Biochemist: This site mixes acids, a lysine, a histidine and exposed hydrophobic side chains across helices and loops. How does an antibody satisfy them together?

The target is a protostome calponin-homology domain-containing protein: QNVNVTNFSSSWNDGMAFCAIVHHFLPNSFDYTSLDPQNTRHNFTLAFDIAEKQASIPRLLDVEDMVMMKNPDWKCVFMYVESMYRAFMINKTHQLVSTSPPPSSSSSS

The starting antibody Fv, numbered sequentially along each chain, is: VH: EVQLVESGGGLVQPGGSLRLSCAASEFTFSSYHMSWVRQAPGKGLEWVSVIYKNGETKYADSVKGRFTISRDNSKNTLYLQMNSLRAEDTGVYYCARFDGPRFDYWGQGTLVTVSS VL: DIQMTQSPSSLSASVGDRVTITCQASQDIYSYLNWYQQKPGKAPKLLIFDATTLQTGVPSRFSASGSGTDFTFTISSLQPEDIATYYCHQSLKSPYTFGQGTRLEIK

Co-folded model of the target and the binder:
């Protein structure tokens, strides 16, 4: 999925963008509308916990480091975000392979 | 100090309607989600409904289709319209401020009794 | 829906005792778990949110731990004013369910 590159450092410092990505792929895992940007530690903790436990995404970013940083390193943020999308796309591919019947061999395909 | 004051409770027959109000003060009402939580006599707490600050609403299955939560940010007031009331809706109804992780402030509640 | 199960349903303890209440969620709620105190005839009062964080103004004898599905609430030295019913509550997603409550009495 495309990543918004307007500002990888400051746009991600409240944890809301990470929560938005997790919610996009796992919309039933939590209520996004209940979140508040001022609850930064909560937002980072939630996003990183769900990503790790539900999609096996390694914790490349530390919650305490993100909370303390004014402007997180954009390369670290980009690497983690790319890791999230890759993991979610792999999980989606496995679900398609295991649940979908083989496509018909008809000429209309 | 944050204050929440419920009103509008009373005795009503099954199938009737009531409208509860919760007057909020000492905080920026429009910046918070608001929730109703009820408690049947001698029983535990049961979440009823939420209205988020963006206006979206959610309901417990037991009240869905019968109750409507709403807010008027210009009057700092939360509402609960209760229609088609049943005996099991009897209880104290609390208004609670919801900031996402927690219900940090609660009113003292208003009693609703549904009795045939 | 996420079911919250508290244990025990009631308990009696003496002033000064360490009191422990547990709460189990039917599915992973990470750290989205709160604890409320409700004294007789009063509204509930928030004590702990995000599983372990004390709400401002709450005495340090109250504490909590846990994550995932298993959570524990502790009063380190029971005081007479702690007579209440205690509820756990998940705020991860609606319906924002409560445990059935634990009624605490002093012997």
């Amino acid at each position: 999925q495309n990543v918004n590159v307007t500002n990888f450092s400051s746009s991600w410092n409240d944890g809301m963008a990470f929560c938005a990505i997790v919610h996009h792929f796992l919309p039933n895992s939590f209520d996004y509308t209940s979140l508040d940007p001022q609850n930064t530690r909560h937002n980072f903790t939630l996003a990183f916990d769900i990503a790790e436990k539900q999609a096996s995404i390694p914790r490349l970013l530390d919650v305490e480091d993100m909370v303390m940083m004014k402007n997180p390193d954009w390369k670290c943020v980009f690497m983690y975000v790319e890791s999230m999308y890759r993991a979610f796309m792999i999980n989606k591919t496995h679900q398609l392979v295991s649940t979908s019947p083989p496509p018909s061999s008809s000429s209309s395909s | 100090e944050v204050q929440l004051v419920e009103s509008g409770g009373g005795l009503v027959q099954p199938g009737g309607s009531l409208r509860l109000s919760c007057a909020a003060s000492e905080f920026t009402f429009s910046s918070y989600h608001m929730s109703w939580v009820r408690q049947a006599p001698g029983k535990g707490l049961e979440w009823v409904s939420v209205i988020y600050k963006n206006g979206e609403t959610k309901y417990a299955d037991s009240v869905k289709g019968r109750f409507t939560i709403s807010r008027d940010n210009s009057k700092n007031t939360l509402y609960l319209q209760m229609n088609s009331l049943r005996a099991e809706d009897t209880g104290v109804y609390y208004c609670a401020r919801f900031d996402g992780p927690r219900f940090d402030y609660w009113g003292q509640g208003t009693l609703v009794t549904v009795s045939s | 829906d996420i079911q919250m199960t508290q244990s025990p349903s009631s308990l009696s303890a003496s002033v000064g005792d360490r009191v422990t209440i547990t709460c189990q969620a039917s599915q992973d709620i990470y750290s989205y778990l709160n604890w409320y105190q409700q004294k007789p005839g009063k509204a509930p009062k928030l004590l702990i949110f995000d599983a372990t964080t004390l709400q401002t103004g709450v005495p340090s004898r109250f504490s909590a731990s846990g994550s995932g599905t298993d959570f524990t609430f502790t009063i380190s030295s029971l005081q007479p004013e702690d007579i209440a019913t205690y509820y756990c509550h998940q705020s991860l997603k609606s319906p924002y369910t409560f445990g059935q409550g634990t009624r605490l009495e002093i012997k």

Structural biologist: Every structure and outcome here comes from computation, not from an assay. Each step modifies the best design so far and is compared with it.

Biochemist: Does swapping heavy tyrosine 52 to arginine, with light aspartate 28 to glutamate, help or hurt?

Structural biologist: It hurts predicted binding. Heavy Tyr52 originally hydrogen-bonds to target Asp31 and rests against Thr33 and Ser34, while light Asp28 pairs with target Lys53. The variant has no reliable pose, so neither swap can be singled out.

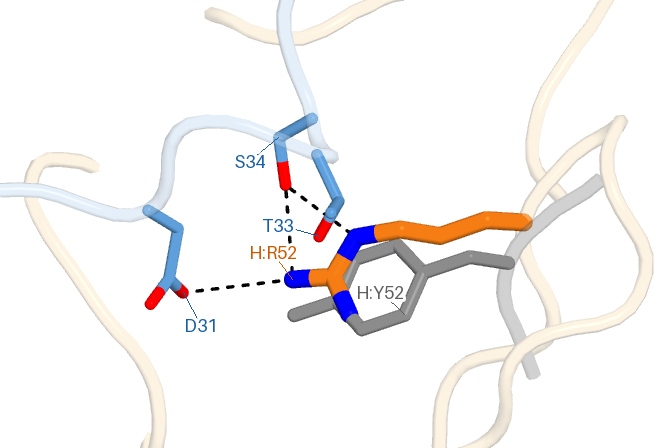
Heavy tyrosine 52 to arginine beside target Asp31, Thr33 and Ser34, with the old side chain gray, the new orange and the target blue. The close-ups each come from a single predicted structure, whose polar contacts are dashed; the text counts only contacts that most of the models share.

Biochemist: Would light lysine 93 to arginine, with light serine 94 to threonine, weaken the grip?

Structural biologist: No, it should hold steady. Arginine keeps lysine's contacts with target Phe30 and the Asn28 backbone. Position 94 loses its backbone hydrogen bond to target Asp31, but heavy Tyr52 gains packing there, perhaps compensating.

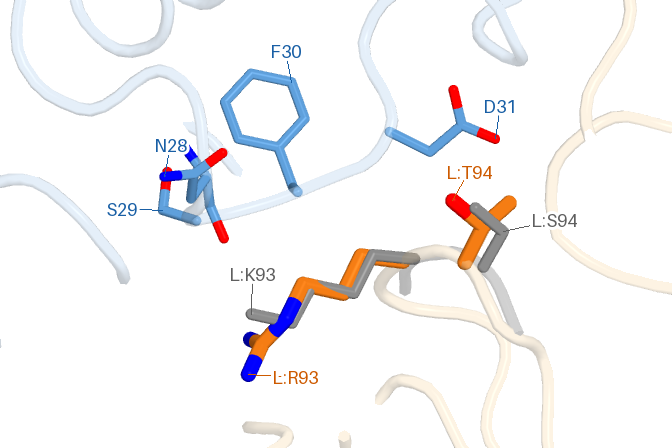
Light lysine 93 to arginine and serine 94 to threonine, beside target Asn28 through Asp31.

Biochemist: True or false: light serine 31 to threonine boosts affinity.

Structural biologist: False; predicted affinity stays level. Serine only grazes target Thr45, and threonine makes no lasting contact, so little is at stake.

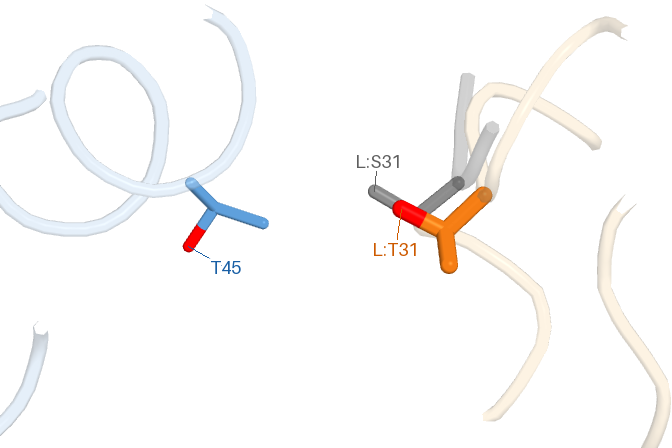
Light serine 31 to threonine near target Thr45.

Biochemist: How does light leucine 92 to methionine change affinity?

Structural biologist: It is predicted to change little. Both hydrophobic side chains lie against target Phe30, and the backbone hydrogen bond to target Asp31 survives.

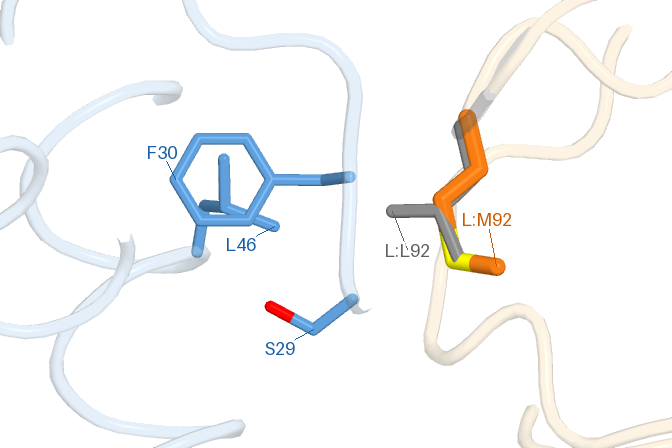
Light leucine 92 to methionine near target Ser29, Phe30 and Leu46.

Biochemist: Does light aspartate 50 to serine help or hurt?

Structural biologist: Neither, in the prediction. The hydrogen bond to target His42 disappears, while the heavy Asp99 backbone gains one to target Asn39. The aspartate seems dispensable.

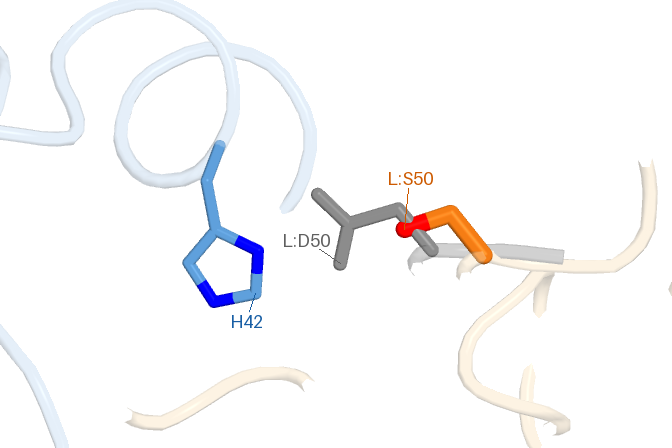
Light aspartate 50 to serine near target His42.

Biochemist: Would light tyrosine 30 to glutamine loosen the grip?

Structural biologist: Yes, predicted binding weakens greatly, and no dependable pose remains. Tyrosine lies across target Asp49, Ile50 and Lys53 and hydrogen-bonds to Gln54. Glutamine can hydrogen-bond too, but probably cannot replace that broad ring against the helix.

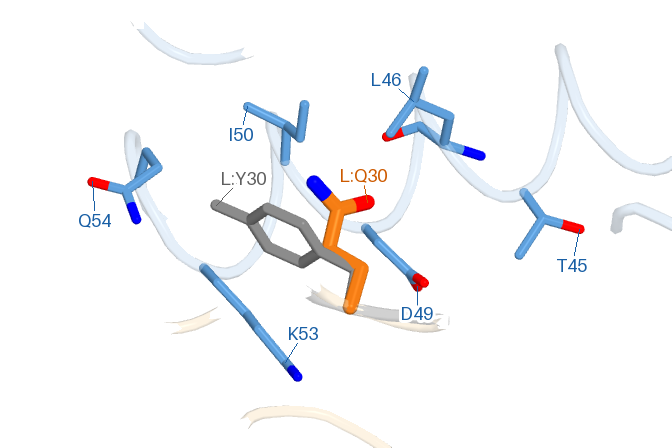
Light tyrosine 30 to glutamine, overlaid on the earlier pose, near target Asp49, Ile50, Lys53 and Gln54.

Biochemist: True or false: heavy proline 101 to leucine, with light tyrosine 32 to histidine, raises affinity.

Structural biologist: True, predicted affinity rises, and both swaps carry forward. Leucine touches target His42 as proline does; histidine keeps tyrosine's hydrogen bond to that residue and its packing on target His42 and Leu46. These unchanged contacts don't explain the gain.

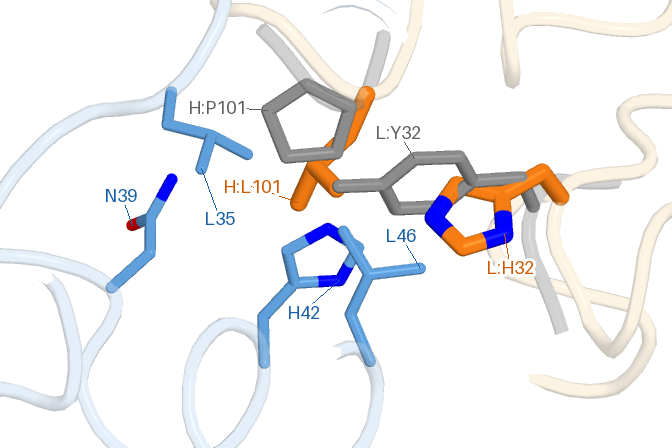
Heavy proline 101 to leucine and light tyrosine 32 to histidine, near target Asn39, His42 and Leu46.

Biochemist: What does heavy aspartate 99 to glutamine do to affinity?

Structural biologist: It lowers it, by prediction. Aspartate brushes target Ser34 and Asn39, whereas glutamine holds neither. Despite new contacts elsewhere, heavy Phe98, light Tyr30 and light Tyr96 each lose some packing, suggesting an indirect disturbance.

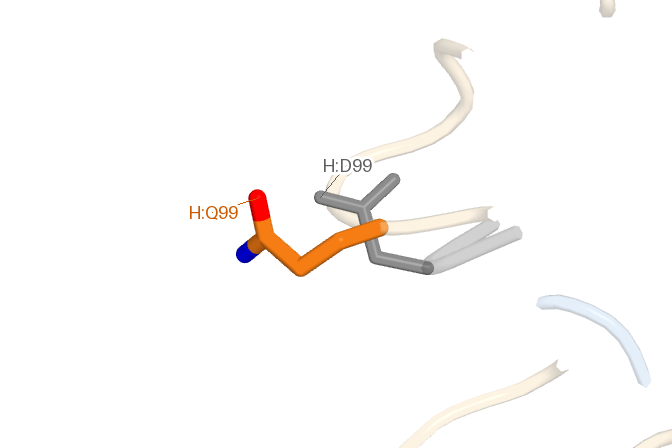
Heavy aspartate 99 to glutamine, with no target residue close enough to draw.

Biochemist: Does heavy tyrosine 52 to arginine help or hurt on its own?

Structural biologist: It badly hurts predicted binding, leaving no trustworthy pose. Arginine could in principle pair with target Asp31, but apparently cannot replace the ring's fit against target Thr33 and Ser34.

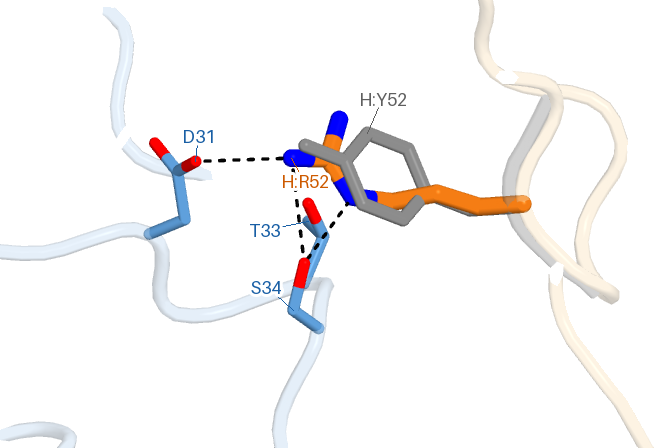
Heavy tyrosine 52 to arginine near target Asp31, Thr33 and Ser34.

Biochemist: Would heavy tyrosine 52 to lysine, with light tyrosine 96 to phenylalanine, weaken the grip?

Structural biologist: Yes, sharply, in the model, and the pose is again uncertain. Both swaps remove hydroxyl partners of target Asp31. The arginine result makes lysine the likelier cause, though this pair cannot prove it.

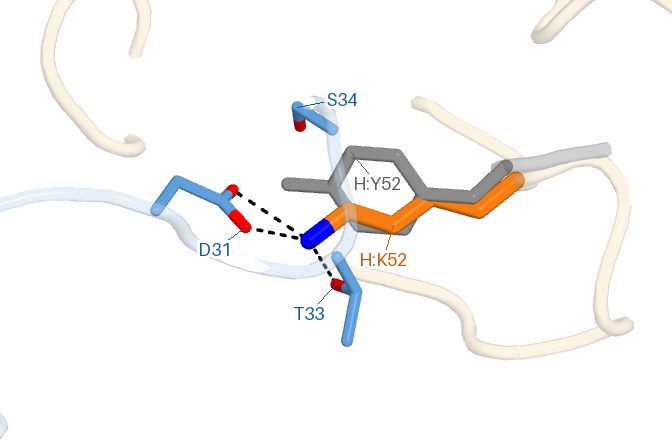
Heavy tyrosine 52 to lysine near target Asp31, Thr33 and Ser34.

Biochemist: True or false: light histidine 32 to threonine boosts affinity.

Structural biologist: True, computed affinity goes up, and threonine stays. It gives up histidine's hydrogen bond to target His42 and only skims His42 and Leu46. However, heavy Asp99 and Leu101 now engage target Asn39, so the smaller side chain may let the neighbouring heavy loop settle closer.

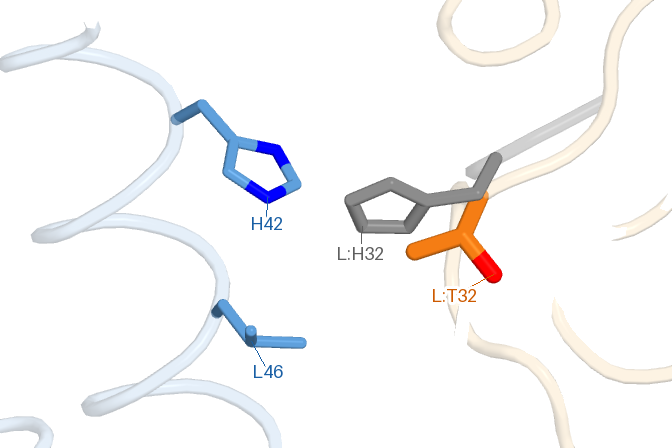
Light histidine 32 to threonine near target His42 and Leu46.

Biochemist: How do light threonine 32 to tyrosine and light serine 94 to glycine change affinity?

Structural biologist: They lower predicted affinity. Tyrosine regains its contacts with target His42 and Leu46, and glycine keeps the backbone bond to target Asp31, but heavy Leu101 leaves target Asn39. That fits crowding at light 32, although glycine's flexibility could contribute.

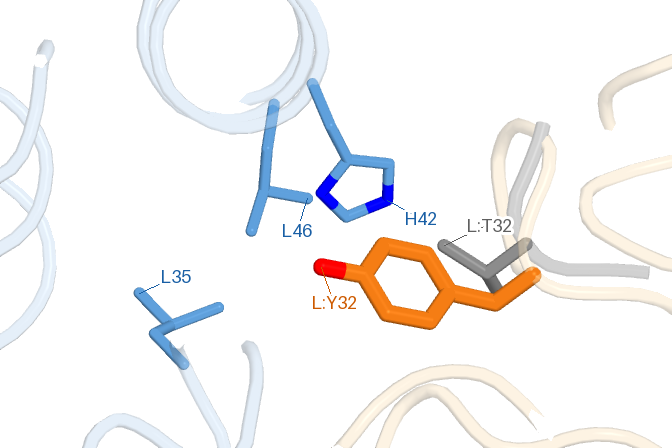
Light threonine 32 to tyrosine near target Leu35, His42 and Leu46.

Biochemist: Does heavy aspartate 99 to asparagine, with heavy glycine 100 to alanine, help or hurt?

Structural biologist: Neither, by prediction. Position 99 loses its backbone bond to target Asn39, but alanine packs there, and heavy Leu101 shifts to target Ser34 and Leu35. Heavy Tyr52 also loses its hydrogen bond to target Asp31, suggesting its ring matters more than that bond.

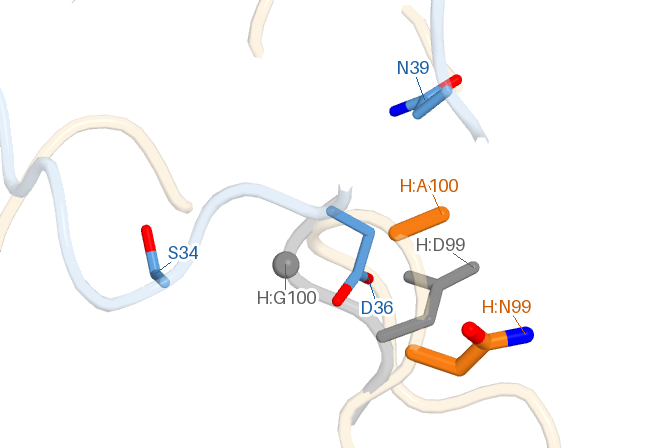
Heavy aspartate 99 to asparagine and glycine 100 to alanine, near target Ser34, Asp36 and Asn39.

Biochemist: Would heavy glycine 100 to isoleucine hurt the grip?

Structural biologist: Yes, modelled binding weakens. Glycine merely skims target Ser34; isoleucine packs against target Asn39, but heavy Asp99 loses its bond there and approaches the like-charged target Asp36. Heavy Phe98 also leaves target Ser34. The bulk probably distorts this loop.

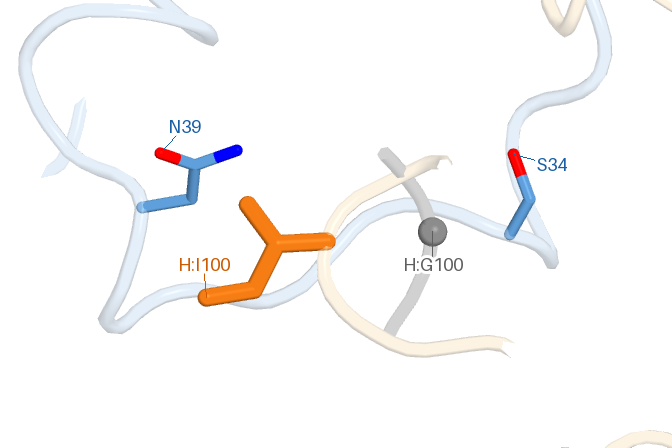
Heavy glycine 100 to isoleucine near target Ser34 and Asn39.

Biochemist: True or false: heavy threonine 57 to asparagine, with light tyrosine 96 to phenylalanine, raises affinity.

Structural biologist: False; expected affinity stays level. Neither residue at heavy 57 holds the target. Phenylalanine loses the hydrogen bond to target Asp31 but still packs there, so this hydroxyl looks optional, further implicating the earlier lysine at heavy 52.

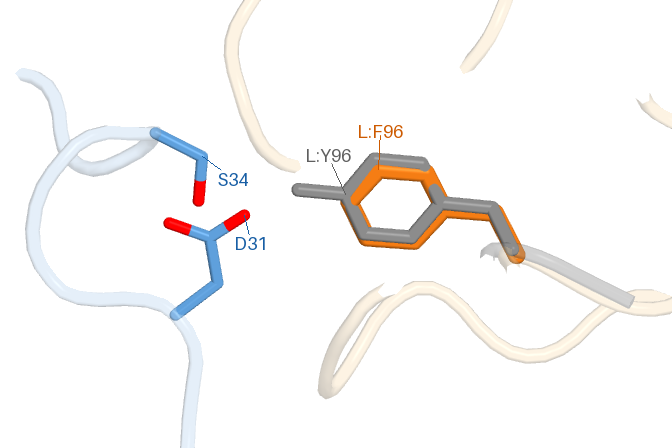
Light tyrosine 96 to phenylalanine near target Asp31 and Ser34.

Biochemist: How do heavy serine 31 to asparagine and light serine 94 to arginine affect affinity?

Structural biologist: Predicted affinity is about the same. Heavy 31 loses a faint touch on target Asp36. Arginine trades serine's backbone bond to target Asp31 for a salt bridge, whose benefit may be offset by the cost of shedding water.

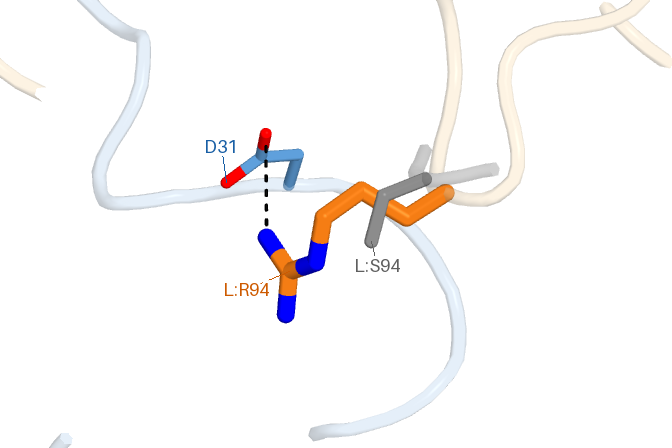
Light serine 94 to arginine near target Asp31.

Biochemist: Does heavy leucine 101 to methionine, with light isoleucine 29 to leucine, help or hurt?

Structural biologist: It helps predicted binding, and both swaps are kept. Methionine retains leucine's packing on target Asn39 and His42, light 29 stays off the target, and light Asp50 gains packing on target His42. Flexible methionine may fit better, but neither swap is isolated.

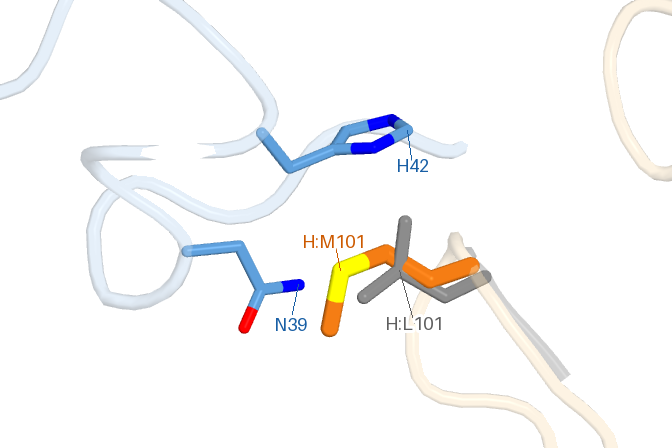
Heavy leucine 101 to methionine near target Asn39 and His42.

Biochemist: Would light aspartate 50 to glycine weaken the grip?

Structural biologist: No, it should hold steady. Both the hydrogen bond and the packing with target His42 vanish, yet glycine is tolerated, as serine is.

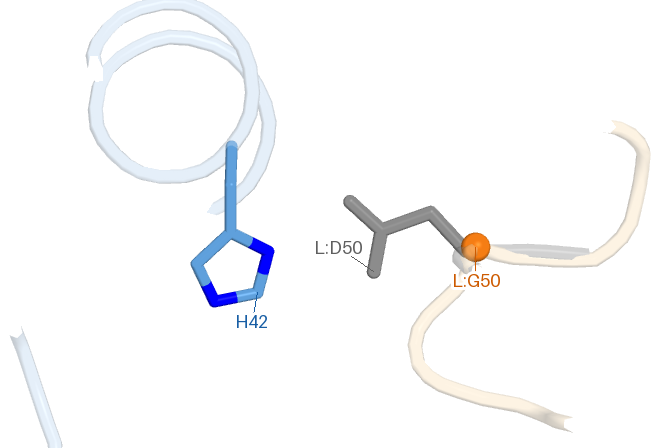
Light aspartate 50 to glycine near target His42.

Biochemist: Which design comes out best overall?

Structural biologist: The one with heavy Met101, light Leu29 and light Thr32. It is predicted to bind far better than the start, though its interface is modelled with only moderate confidence.

Its sequence is: VH: EVQLVESGGGLVQPGGSLRLSCAASEFTFSSYHMSWVRQAPGKGLEWVSVIYKNGETKYADSVKGRFTISRDNSKNTLYLQMNSLRAEDTGVYYCARFDGMRFDYWGQGTLVTVSS VL: DIQMTQSPSSLSASVGDRVTITCQASQDLYSTLNWYQQKPGKAPKLLIFDATTLQTGVPSRFSASGSGTDFTFTISSLQPEDIATYYCHQSLKSPYTFGQGTRLEIK

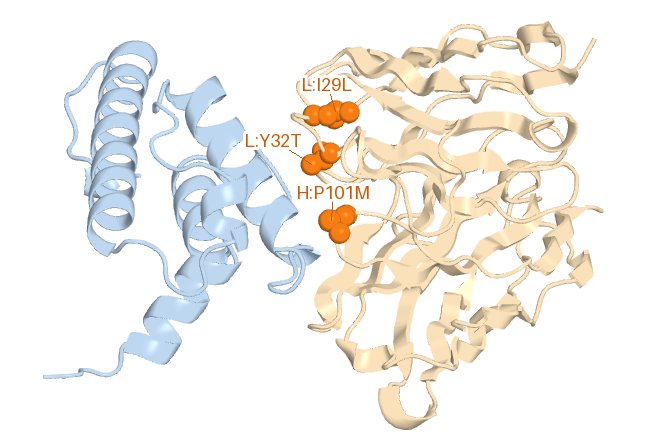
The final complex, with the target pale blue, the binder pale orange and side chains that differ from the start as orange spheres.

Biochemist: So what does this target want from a binder?

Structural biologist: The predictions favor two aromatic anchors: heavy Tyr52 against target Thr33 and Ser34, and light Tyr30 along the helix around target Ile50. They also favor a hydrophobic side chain such as methionine at heavy 101, over target Asn39 and His42, and a small threonine at light 32.

Around target Phe30 and Asp31, light 92, 93 and 96 tolerate similar side chains, while light 50 can shrink. Salt bridges from heavy Lys53 to target Asp36 and light Asp28 to target Lys53 persist, though their worth is not isolated. The predictions argue against positive charges at heavy 52, glutamine at light 30 or heavy 99, and bulk at heavy 100.